Designing a minibinder against a Mesorhizobium thioesterase

Our target is a thioesterase from Mesorhizobium, with this sequence: MSIASPFISEPMEIQREWCGAAEQLANAYYNVVFDRGAEGAFESLGMGTGYTQRRGLSFYTAEAHVCFIRPLHAGDQVVVKFQILDFDEKRIRSYQEIHHLDGWLAATTEVMSLHVDLDGPRVVPFPDDVKERLDAMAAAHATLPLPERAGRHIEIS

Our starting design is a minibinder of 66 residues: MKKLEVFPGEDPNSAIVVFPLEEDSDDVLATVELISKKGTQRYRITGLLSPEALDEAAIAYQKKLN

Predicted starting complex, target first:
């Protein structure tokens, strides 16, 4: 089975309860769309449903940078594209785009994710099985062009 | 659902959302610094927060602006 490059979510519909005036998606709720859109990518890495319950491990966000490009409205159908930009033994830097099904770009985010042992909590290395899948996905995504809105110096203090 | 407190940040376009260690505690589990500029939002987290908790912080900030 080939690794999707980039990963693309199933379509999802913008919910009215995420929207404000003129049924426009509120800025805060773009994060909900990104999070839901990335679920399949993390499932492919072995960090999906049940990972926390079975292993006491999770991933947490250290930094995120969202760009809003074109407004979404209640009822809009979107997909999320996900690609790994960089990673080390315990962190992933990723990039996502929300695309309307008509093909236009609505928003982007760049995220630094930390792998966490919840029994601390503390940042810990990825397990070997996850690391192997991460190596493979990152290699597949390395062939993608560097996104225009990536690399704007997300820093961990 | 406990209401998150939102404080002004150092930058006039920024805010800090504080997550207490426990419901009734003065101790801090984590903070989220949120900076809004022309069509962007940046989030910087001190401590360890799940993506769902980050969503809650962003929503708390949005409500404060309204």
């Amino acid at each position: 089975m080939s690794i999707a490059s980039p990963f693309i979510s199933e379509p999802m519909e913008i919910q009215r309860e995420w929207c404000g005036a003129a049924e426009q998606l509120a800025n805060a709720y773009y994060n909900v769309v990104f999070d839901r859109g990335a679920e399949g990518a993390f499932e492919s890495l072995g960090m999906g449903t049940g990972y926390t319950q079975r292993r006491g491990l999770s991933f947490y966000t250290a930094e995120a940078h969202v760009c809003f490009i074109r407004p979404l409205h209640a009822g809009d159908q979107v997909v999320v594209k996900f690609q790994i930009l960089d990673f080390d033994e315990k962190r992933i830097r990723s990039y996502q785009e929300i695309h309307h099904l008509d093909g236009w770009l609505a928003a982007t985010t760049e995220v630094m994710s930390l792998h966490v042992d919840l029994d601390g909590p503390r940042v810990v290395p990825f397990p070997d099985d996850v690391k192997e899948r991460l190596d493979a996905m990152a290699a597949a995504h390395a062939t993608l062009p560097l996104p225009e809105r990536a690399g704007r110096h997300i820093e961990i203090s | 659902m406990k209401k998150l407190e939102v404080f002004p940040g150092e930058d006039p376009n920024s805010a800090i959302v504080v997550f207490p260690l426990e419901e009734d505690s003065d101790d801090v589990l984590a903070t989220v610094e949120l900076i809004s500029k022309k069509g962007t939002q940046r989030y910087r987290i001190t401590g360890l927060l799940s993506p769902e908790a980050l969503d809650e912080a962003a929503i708390a900030y949005q409500k404060k602006l309204n």

Every structure and binding outcome here comes from computation, and nothing has been measured.

Step 1. We begin with p.Ile45Val, in the binder's fourth strand. Ile45 rests against the target's Thr61 and Ala62 and shares a backbone hydrogen bond with Ala62. In terms of predicted binding, this substitution is an improvement over the starting design. Valine keeps both interactions with Ala62 but leaves Thr61, and the binder's Gln62 now reaches target Ala26. Perhaps the smaller side chain lets the paired strands settle more comfortably. This variant becomes the baseline, the best design so far, on which we build.

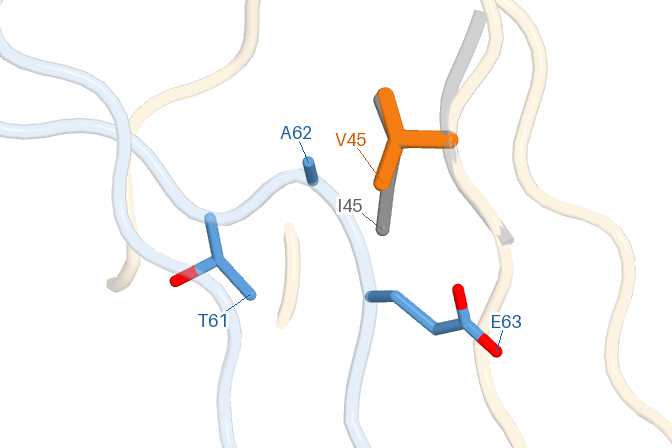
The site of p.Ile45Val, with the old side chain in gray, the new one in orange, and target residues Thr61, Ala62 and Glu63 in blue. Dashes in these pictures mark polar contacts in a single prediction; the text counts only contacts that most of the models share.

Step 2. Next comes p.Phe19Glu/p.Tyr43Phe. Phe19, in the second strand, has no lasting target contact. Tyr43, in the fourth, touches target Asn31 and Ala64, hydrogen-bonding to the former and pairing backbones with the latter. For this variant, we'd expect binding to be much weaker than the baseline's. No reliable bound arrangement emerges, and we discard it. A charge at position 19 might disturb the fold, or the missing hydroxyl might matter, but we cannot separate the two.

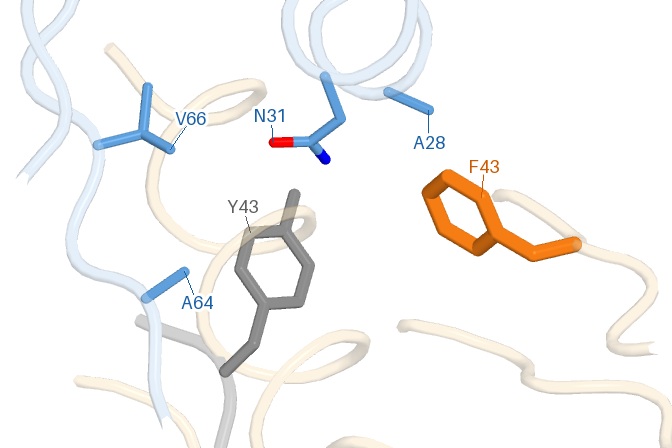
Here p.Tyr43Phe is laid onto the earlier design's pose, beside target Ala28, Asn31, Ala64 and Val66.

Step 3. In the binder's helix, Ile59 leans on target Tyr29. Consider p.Ile59Leu: predicted binding deteriorates versus the baseline. Leucine touches both Ala28 and Tyr29 of the target, but the binder's Gln62 loses target Ala26. In this setting, the differently branched side chain may gain one contact at the expense of another. The baseline stays.

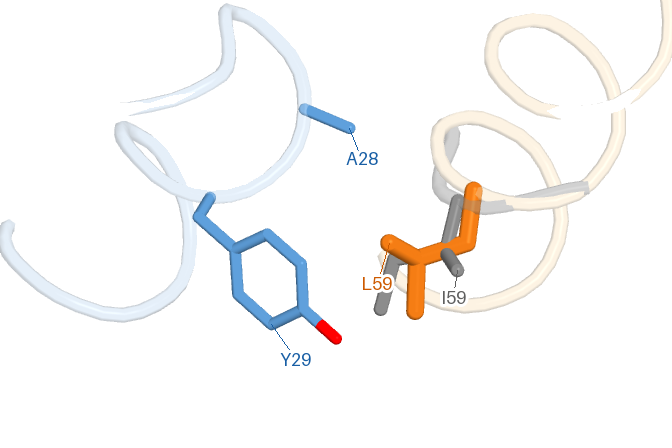
A close view of p.Ile59Leu with target Ala28 and Tyr29.

Step 4. Now take p.Tyr43Phe/p.Ile59Glu, which alters the tyrosine contacting target Asn31 and Ala64 and the isoleucine contacting target Tyr29. If we introduce both, what we expect is far looser binding. The binder cannot be placed with confidence, so neither is kept. Glutamate plausibly makes a poor partner for an aromatic face, although the pairing prevents us from blaming it alone.

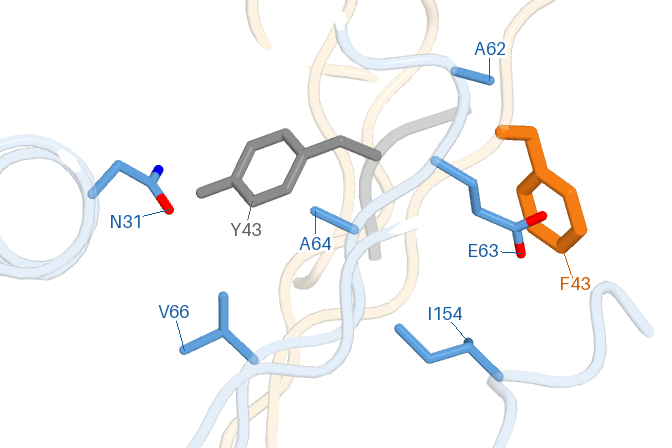
The p.Tyr43Phe substitution, overlaid on the earlier pose, with target Asn31, Ala62, Glu63, Ala64, Val66 and Ile154.

Step 5. With p.Asp55Leu we replace a helix residue whose negative charge lies close to that of target Asp35. In terms of modelled binding, this is a large setback from the baseline. There is no convincing complex, and aspartate stays. Removing a repulsion would ordinarily help, so the contacts do not explain this result; possibly the site prefers a small polar side chain.

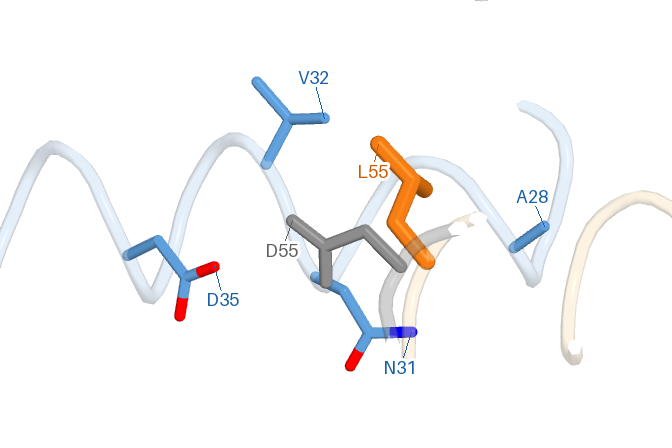
The site of p.Asp55Leu, with target Ala28, Asn31, Val32 and Asp35.

Step 6. We turn to p.Thr40Ile/p.Leu49Phe. Thr40, on the fourth strand, lies against target Cys67, while Leu49, in the loop before the helix, forms a backbone hydrogen bond with target Thr61. For this variant, we'd expect far weaker binding than the baseline's. Its position on the target is uncertain, and we drop it. Both side chains grow, so crowding at either site is one possibility.

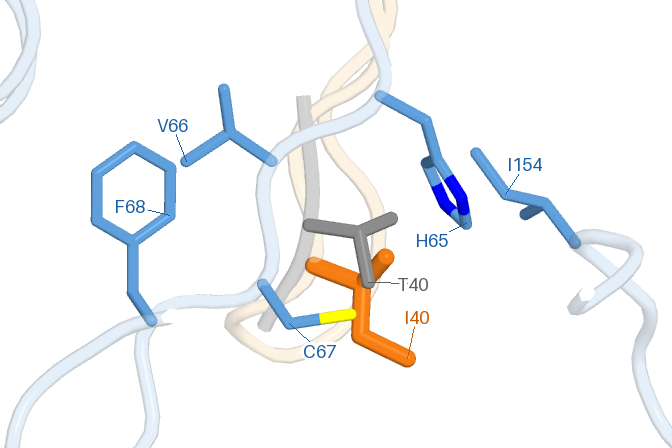
A view of p.Thr40Ile among target His65, Val66, Cys67, Phe68 and Ile154.

Step 7. The binder's Glu33, in the third strand, has no regular partner on the target, whereas its Ile59 meets target Tyr29. Take p.Glu33Asp/p.Ile59Lys: computed binding deteriorates sharply versus the baseline, which we retain. No dependable pose appears. We have again put a charge at a hydrophobic contact, but aspartate also suits strands poorly, and either could be responsible.

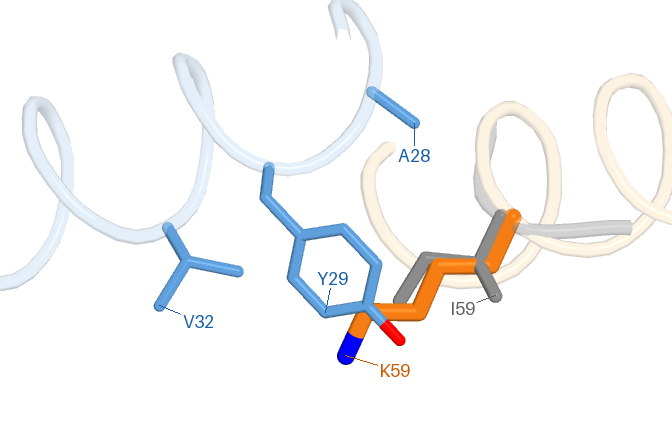
Here p.Ile59Lys is superimposed on the earlier pose, near target Ala28, Tyr29 and Val32.

Step 8. Also in the binder's third strand, p.Ile35Asp changes a residue with no persistent target contact. If we introduce it, what the prediction shows is looser binding. The aspartate finds no steady partner either, so direct contacts offer no explanation. Losing a hydrophobic, strand-favoring residue may unsettle the binder's own sheet. We keep isoleucine.

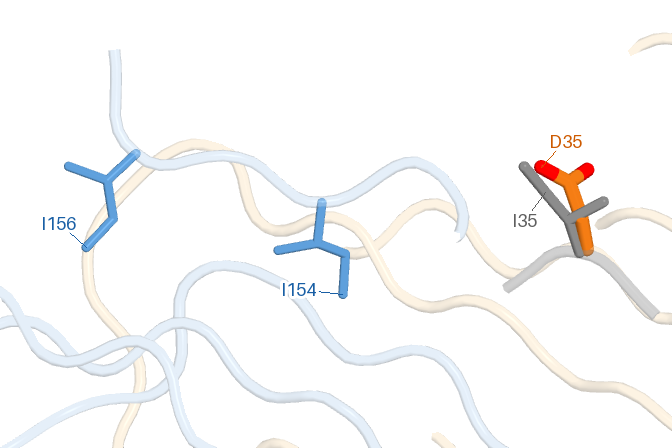
The binder's p.Ile35Asp, shown with target Ile154 and Ile156.

Step 9. Our next pair is p.Ser50Pro/p.Ala58Leu. Ser50, just before the helix, touches target Tyr60, and Ala58, within it, touches target Ala28. In terms of predicted binding, the pair is a large improvement over the baseline. Pro50 stays on Tyr60, while Leu58 spans target Ala28 and Asn31. Binder Arg44 gains a salt bridge to target Glu63, and binder Asp55 a hydrogen bond to Asn31. In exchange, binder Leu49 loses its backbone bond to target Thr61, and binder Pro51 leaves target Phe59. Proline may stiffen the loop while leucine fills spare room, though neither earns separate credit. Both enter the baseline.

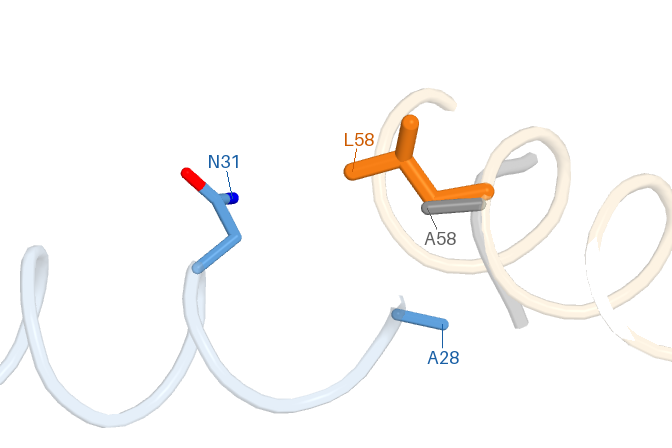
A close view of p.Ala58Leu with target Ala28 and Asn31.

Step 10. The substitution p.Glu10Pro falls in a binder loop, at a residue without any stable target contact. For this variant, we'd expect binding to be much weaker than the new baseline's. The complex is no longer confidently predicted, so glutamate stays. Interface contacts cannot account for this; proline may force a backbone shape that this loop cannot accommodate.

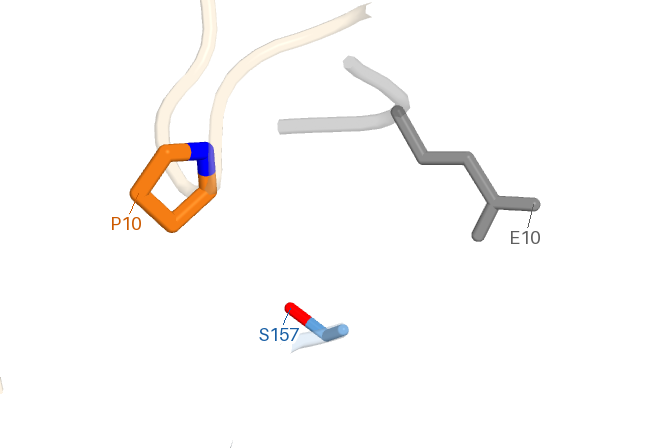
Here p.Glu10Pro is mapped onto the earlier pose, with target Ser157.

Step 11. Binder Asp11 is another loop residue without a steady target partner, while binder Pro50 sits against target Tyr60. Consider p.Asp11Tyr/p.Pro50Glu: predicted binding falls far below the baseline's. We get no trustworthy placement and keep neither substitution. Glutamate may sacrifice proline's rigidity and its fit against the aromatic ring, but the new tyrosine could also contribute.

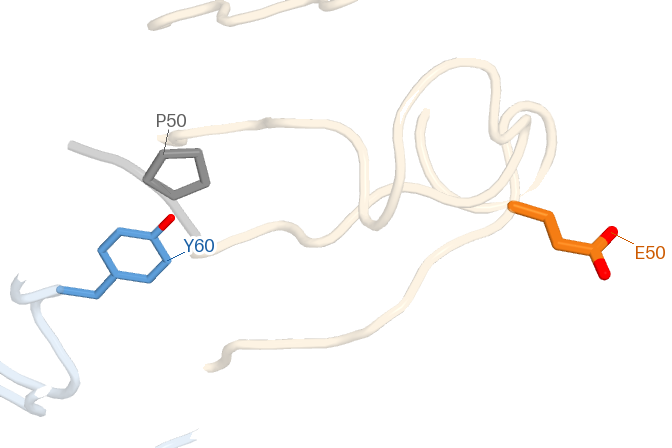
The p.Pro50Glu substitution, laid onto the earlier pose, beside target Tyr60.

Step 12. Now we try p.Val45Thr/p.Leu48Ile. Val45 touches target Ala62 and pairs with its backbone, and the loop residue Leu48 nestles among target Tyr60, Pro121 and Arg122. If we introduce these substitutions, what we expect is much looser binding. No clear docking arrangement survives, and the baseline stands. Sizes hardly change, so the cause may be threonine's polarity, isoleucine's branching near the backbone, or both.

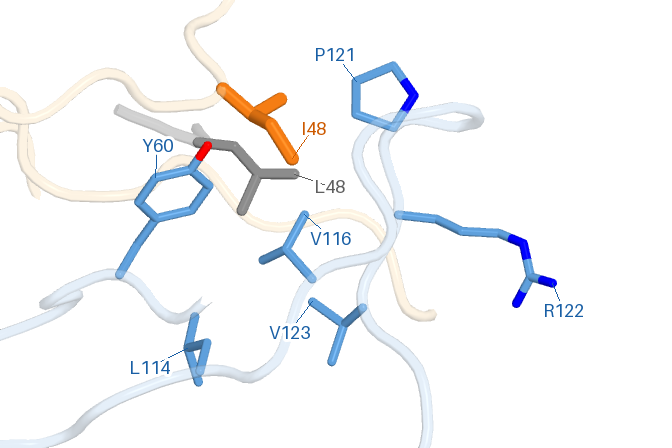
The site of p.Leu48Ile, with target Tyr60, Leu114, Val116, Pro121, Arg122 and Val123.

Step 13. Both parts of p.Ala53Leu/p.Ile59Leu lie in the helix, where Ala53 has no consistent target contact and Ile59 touches target Tyr29. In terms of computed binding, this is an improvement over the baseline, and we carry both forward. Leu59 adds target Ala28 to its contact with Tyr29, while Leu53 still has no steady partner and may help by stabilizing the binder. Recall that p.Ile59Leu alone fares worse in step 3. The difference could come from Leu53 or from the substitutions adopted in step 9, including the neighboring Leu58.

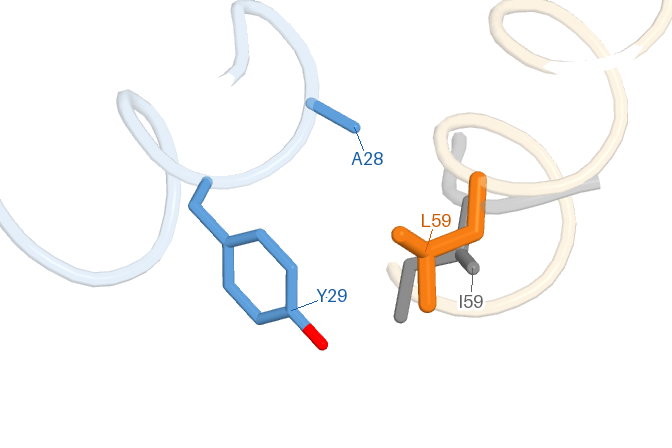
The p.Ile59Leu substitution beside target Ala28 and Tyr29.

Step 14. We return to the fourth strand with p.Thr40Val/p.Tyr43Phe. Thr40 contacts target Cys67, and Tyr43 now engages target Ala64 through packing and a backbone hydrogen bond. For this variant, we'd expect binding on par with the baseline's. Val40 touches target His65 instead, and Phe43 keeps both Ala64 interactions while adding target Thr61. The tyrosine hydroxyl seems dispensable here, so the losses in steps 2 and 4 may reflect the accompanying substitutions or the earlier setting, where it bonds to target Asn31. The baseline is unchanged.

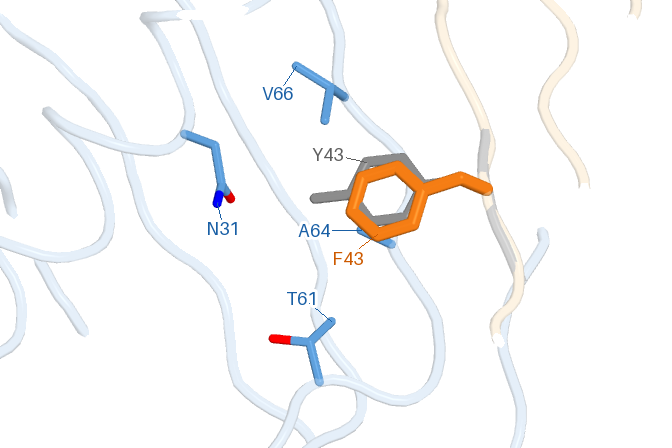
A view of p.Tyr43Phe with target Asn31, Thr61, Ala64 and Val66.

Step 15. The binder's Leu49 now only grazes target Tyr60, while its Leu58 lies against target Ala28 and Asn31. Take p.Leu49Gln/p.Leu58Glu: modelled binding deteriorates greatly versus the baseline. The prediction settles on no credible complex, and both leucines stay. Burying a charge at position 58 is a plausible cost, though we cannot exclude an effect from the loop.

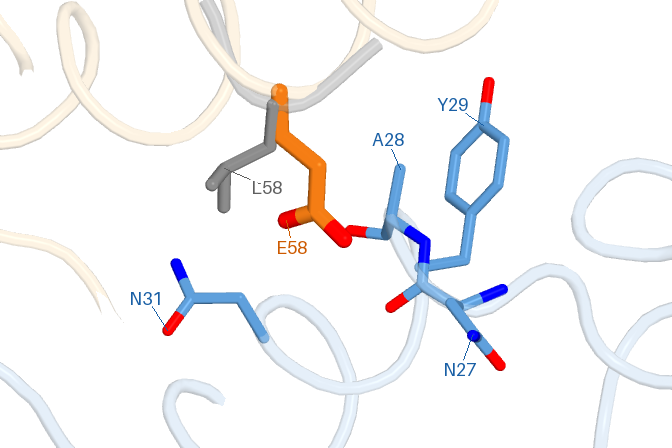
Here p.Leu58Glu is overlaid on the earlier pose, with target Asn27, Ala28, Tyr29 and Asn31.

Step 16. Next is p.Leu48Met/p.Leu58Gln. Leu48 contacts target Tyr60, Val116, Pro121 and Arg122, and Leu58 covers target Ala28 and Asn31. If we introduce the pair, what the prediction shows is far looser binding. Met48 keeps the same neighbors, but Gln58 retains only Ala28. Binder Asp55 also loses its hydrogen bond to Asn31, and binder Leu59 leaves Ala28. This suggests a less well seated helix, although methionine's flexibility could matter too. We keep the baseline.

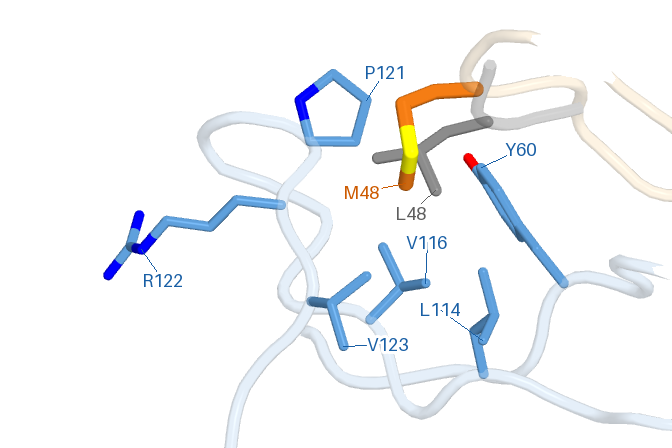
The p.Leu48Met substitution among target Tyr60, Leu114, Val116, Pro121, Arg122 and Val123.

Step 17. With p.Tyr43Trp/p.Leu58Phe, we enlarge the strand residue on target Ala64 and the helix residue on target Ala28 and Asn31. In terms of predicted binding, this is a major loss relative to the baseline, so we decline it. Trp43 adds target Asn31 and Val66, but Phe58 holds only Asn31. On the binder's helix, Leu59 loses Ala28, Gln62 loses its hydrogen bond to that residue's backbone, and Asp55 loses its bond to Asn31. Two bulky rings around Asn31 may push the helix out of position.

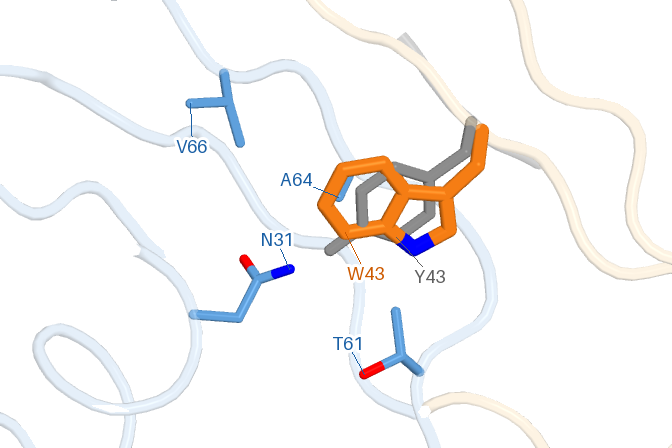
The site of p.Tyr43Trp, with target Asn31, Thr61, Ala64 and Val66.

Step 18. Binder Asp55 hydrogen-bonds to target Asn31 near the like-charged target Asp35, and binder Leu58 touches target Ala28 and Asn31. Consider p.Asp55Tyr/p.Leu58Met: computed binding deteriorates versus the baseline. Tyr55 rests on target Asn31 and Val32 and hydrogen-bonds to Asp35, and binder Arg42 gains a salt bridge to target Glu63. However, Met58 touches only Asn31, and binder Leu59 also slips off Ala28. The new interactions apparently fail to repay the lost packing there, and we adopt neither substitution.

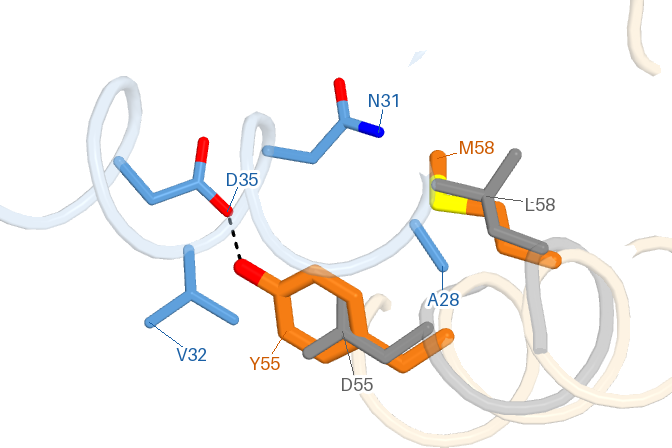
Both parts of p.Asp55Tyr/p.Leu58Met, with target Ala28, Asn31, Val32 and Asp35.

Step 19. We come to p.Gln41Asn/p.Leu54Val. Gln41, in the fourth strand, pairs backbones with target Val66 and touches target Phe68, while Leu54 reaches from the helix to target Thr61. Our prediction: binding deteriorates steeply versus the baseline. Asn41 preserves both interactions, but Val54 has no steady target contact, and binder Tyr43 now touches Thr61. Valine's shorter reach and poorer fit in helices are likely contributors, though its effect is not isolated. Neither substitution is kept.

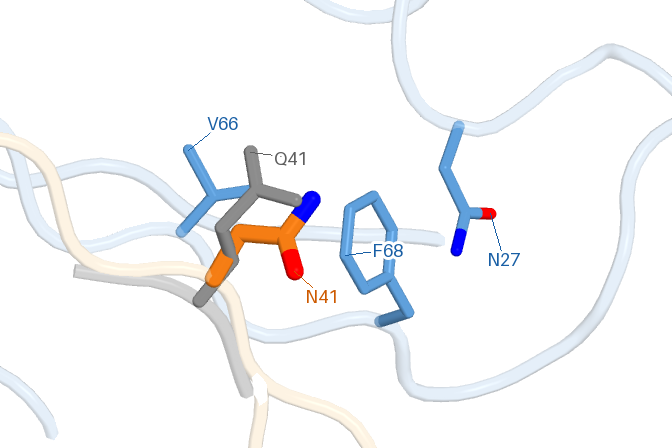
A close view of p.Gln41Asn with target Asn27, Val66 and Phe68.

The best design overall is the one from step 13. It carries p.Ile45Val/p.Ser50Pro/p.Ala53Leu/p.Ala58Leu/p.Ile59Leu, has a confidently modelled interface, and is predicted to bind far better than the start.

Its sequence is: MKKLEVFPGEDPNSAIVVFPLEEDSDDVLATVELISKKGTQRYRVTGLLPPELLDEALLAYQKKLN

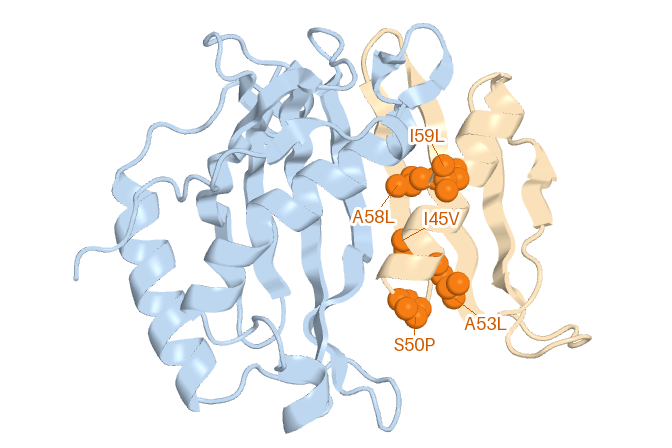
The whole final complex, with the target in pale blue, the binder in pale orange, and side chains that differ from the start as orange spheres.

So what does this target want? The predictions favor a binder strand that extends its sheet, with backbone hydrogen bonds from binder Gly39, Gln41, Tyr43 and Val45 to target Phe68, Val66, Ala64 and Ala62, respectively. Along that strand, they favor compact valine at 45, accept tyrosine or, in the later setting, phenylalanine at 43, and place Arg44 against target Glu63. In the following loop, they favor leucine at 48, among target Tyr60, Val116, Pro121 and Arg122, and proline at 50 against Tyr60.

On the binder's helix, the favored arrangement has leucines at 54, 58 and 59, covering target Thr61, Ala28, Asn31 and Tyr29. Binder Asp55 and Gln62 add hydrogen bonds, the first to target Asn31 and the second to the backbone of target Asn27 and Ala28.

The predictions disfavor variants with charges at binder positions 50, 58 or 59, bulkier rings at both 43 and 58, a shortened side chain at 54, or less packing on target Ala28, although much of that evidence comes from paired substitutions. Single substitutions warn against leucine at binder position 55, and against proline at 10 or aspartate at 35, where the binder's own fold may be at stake.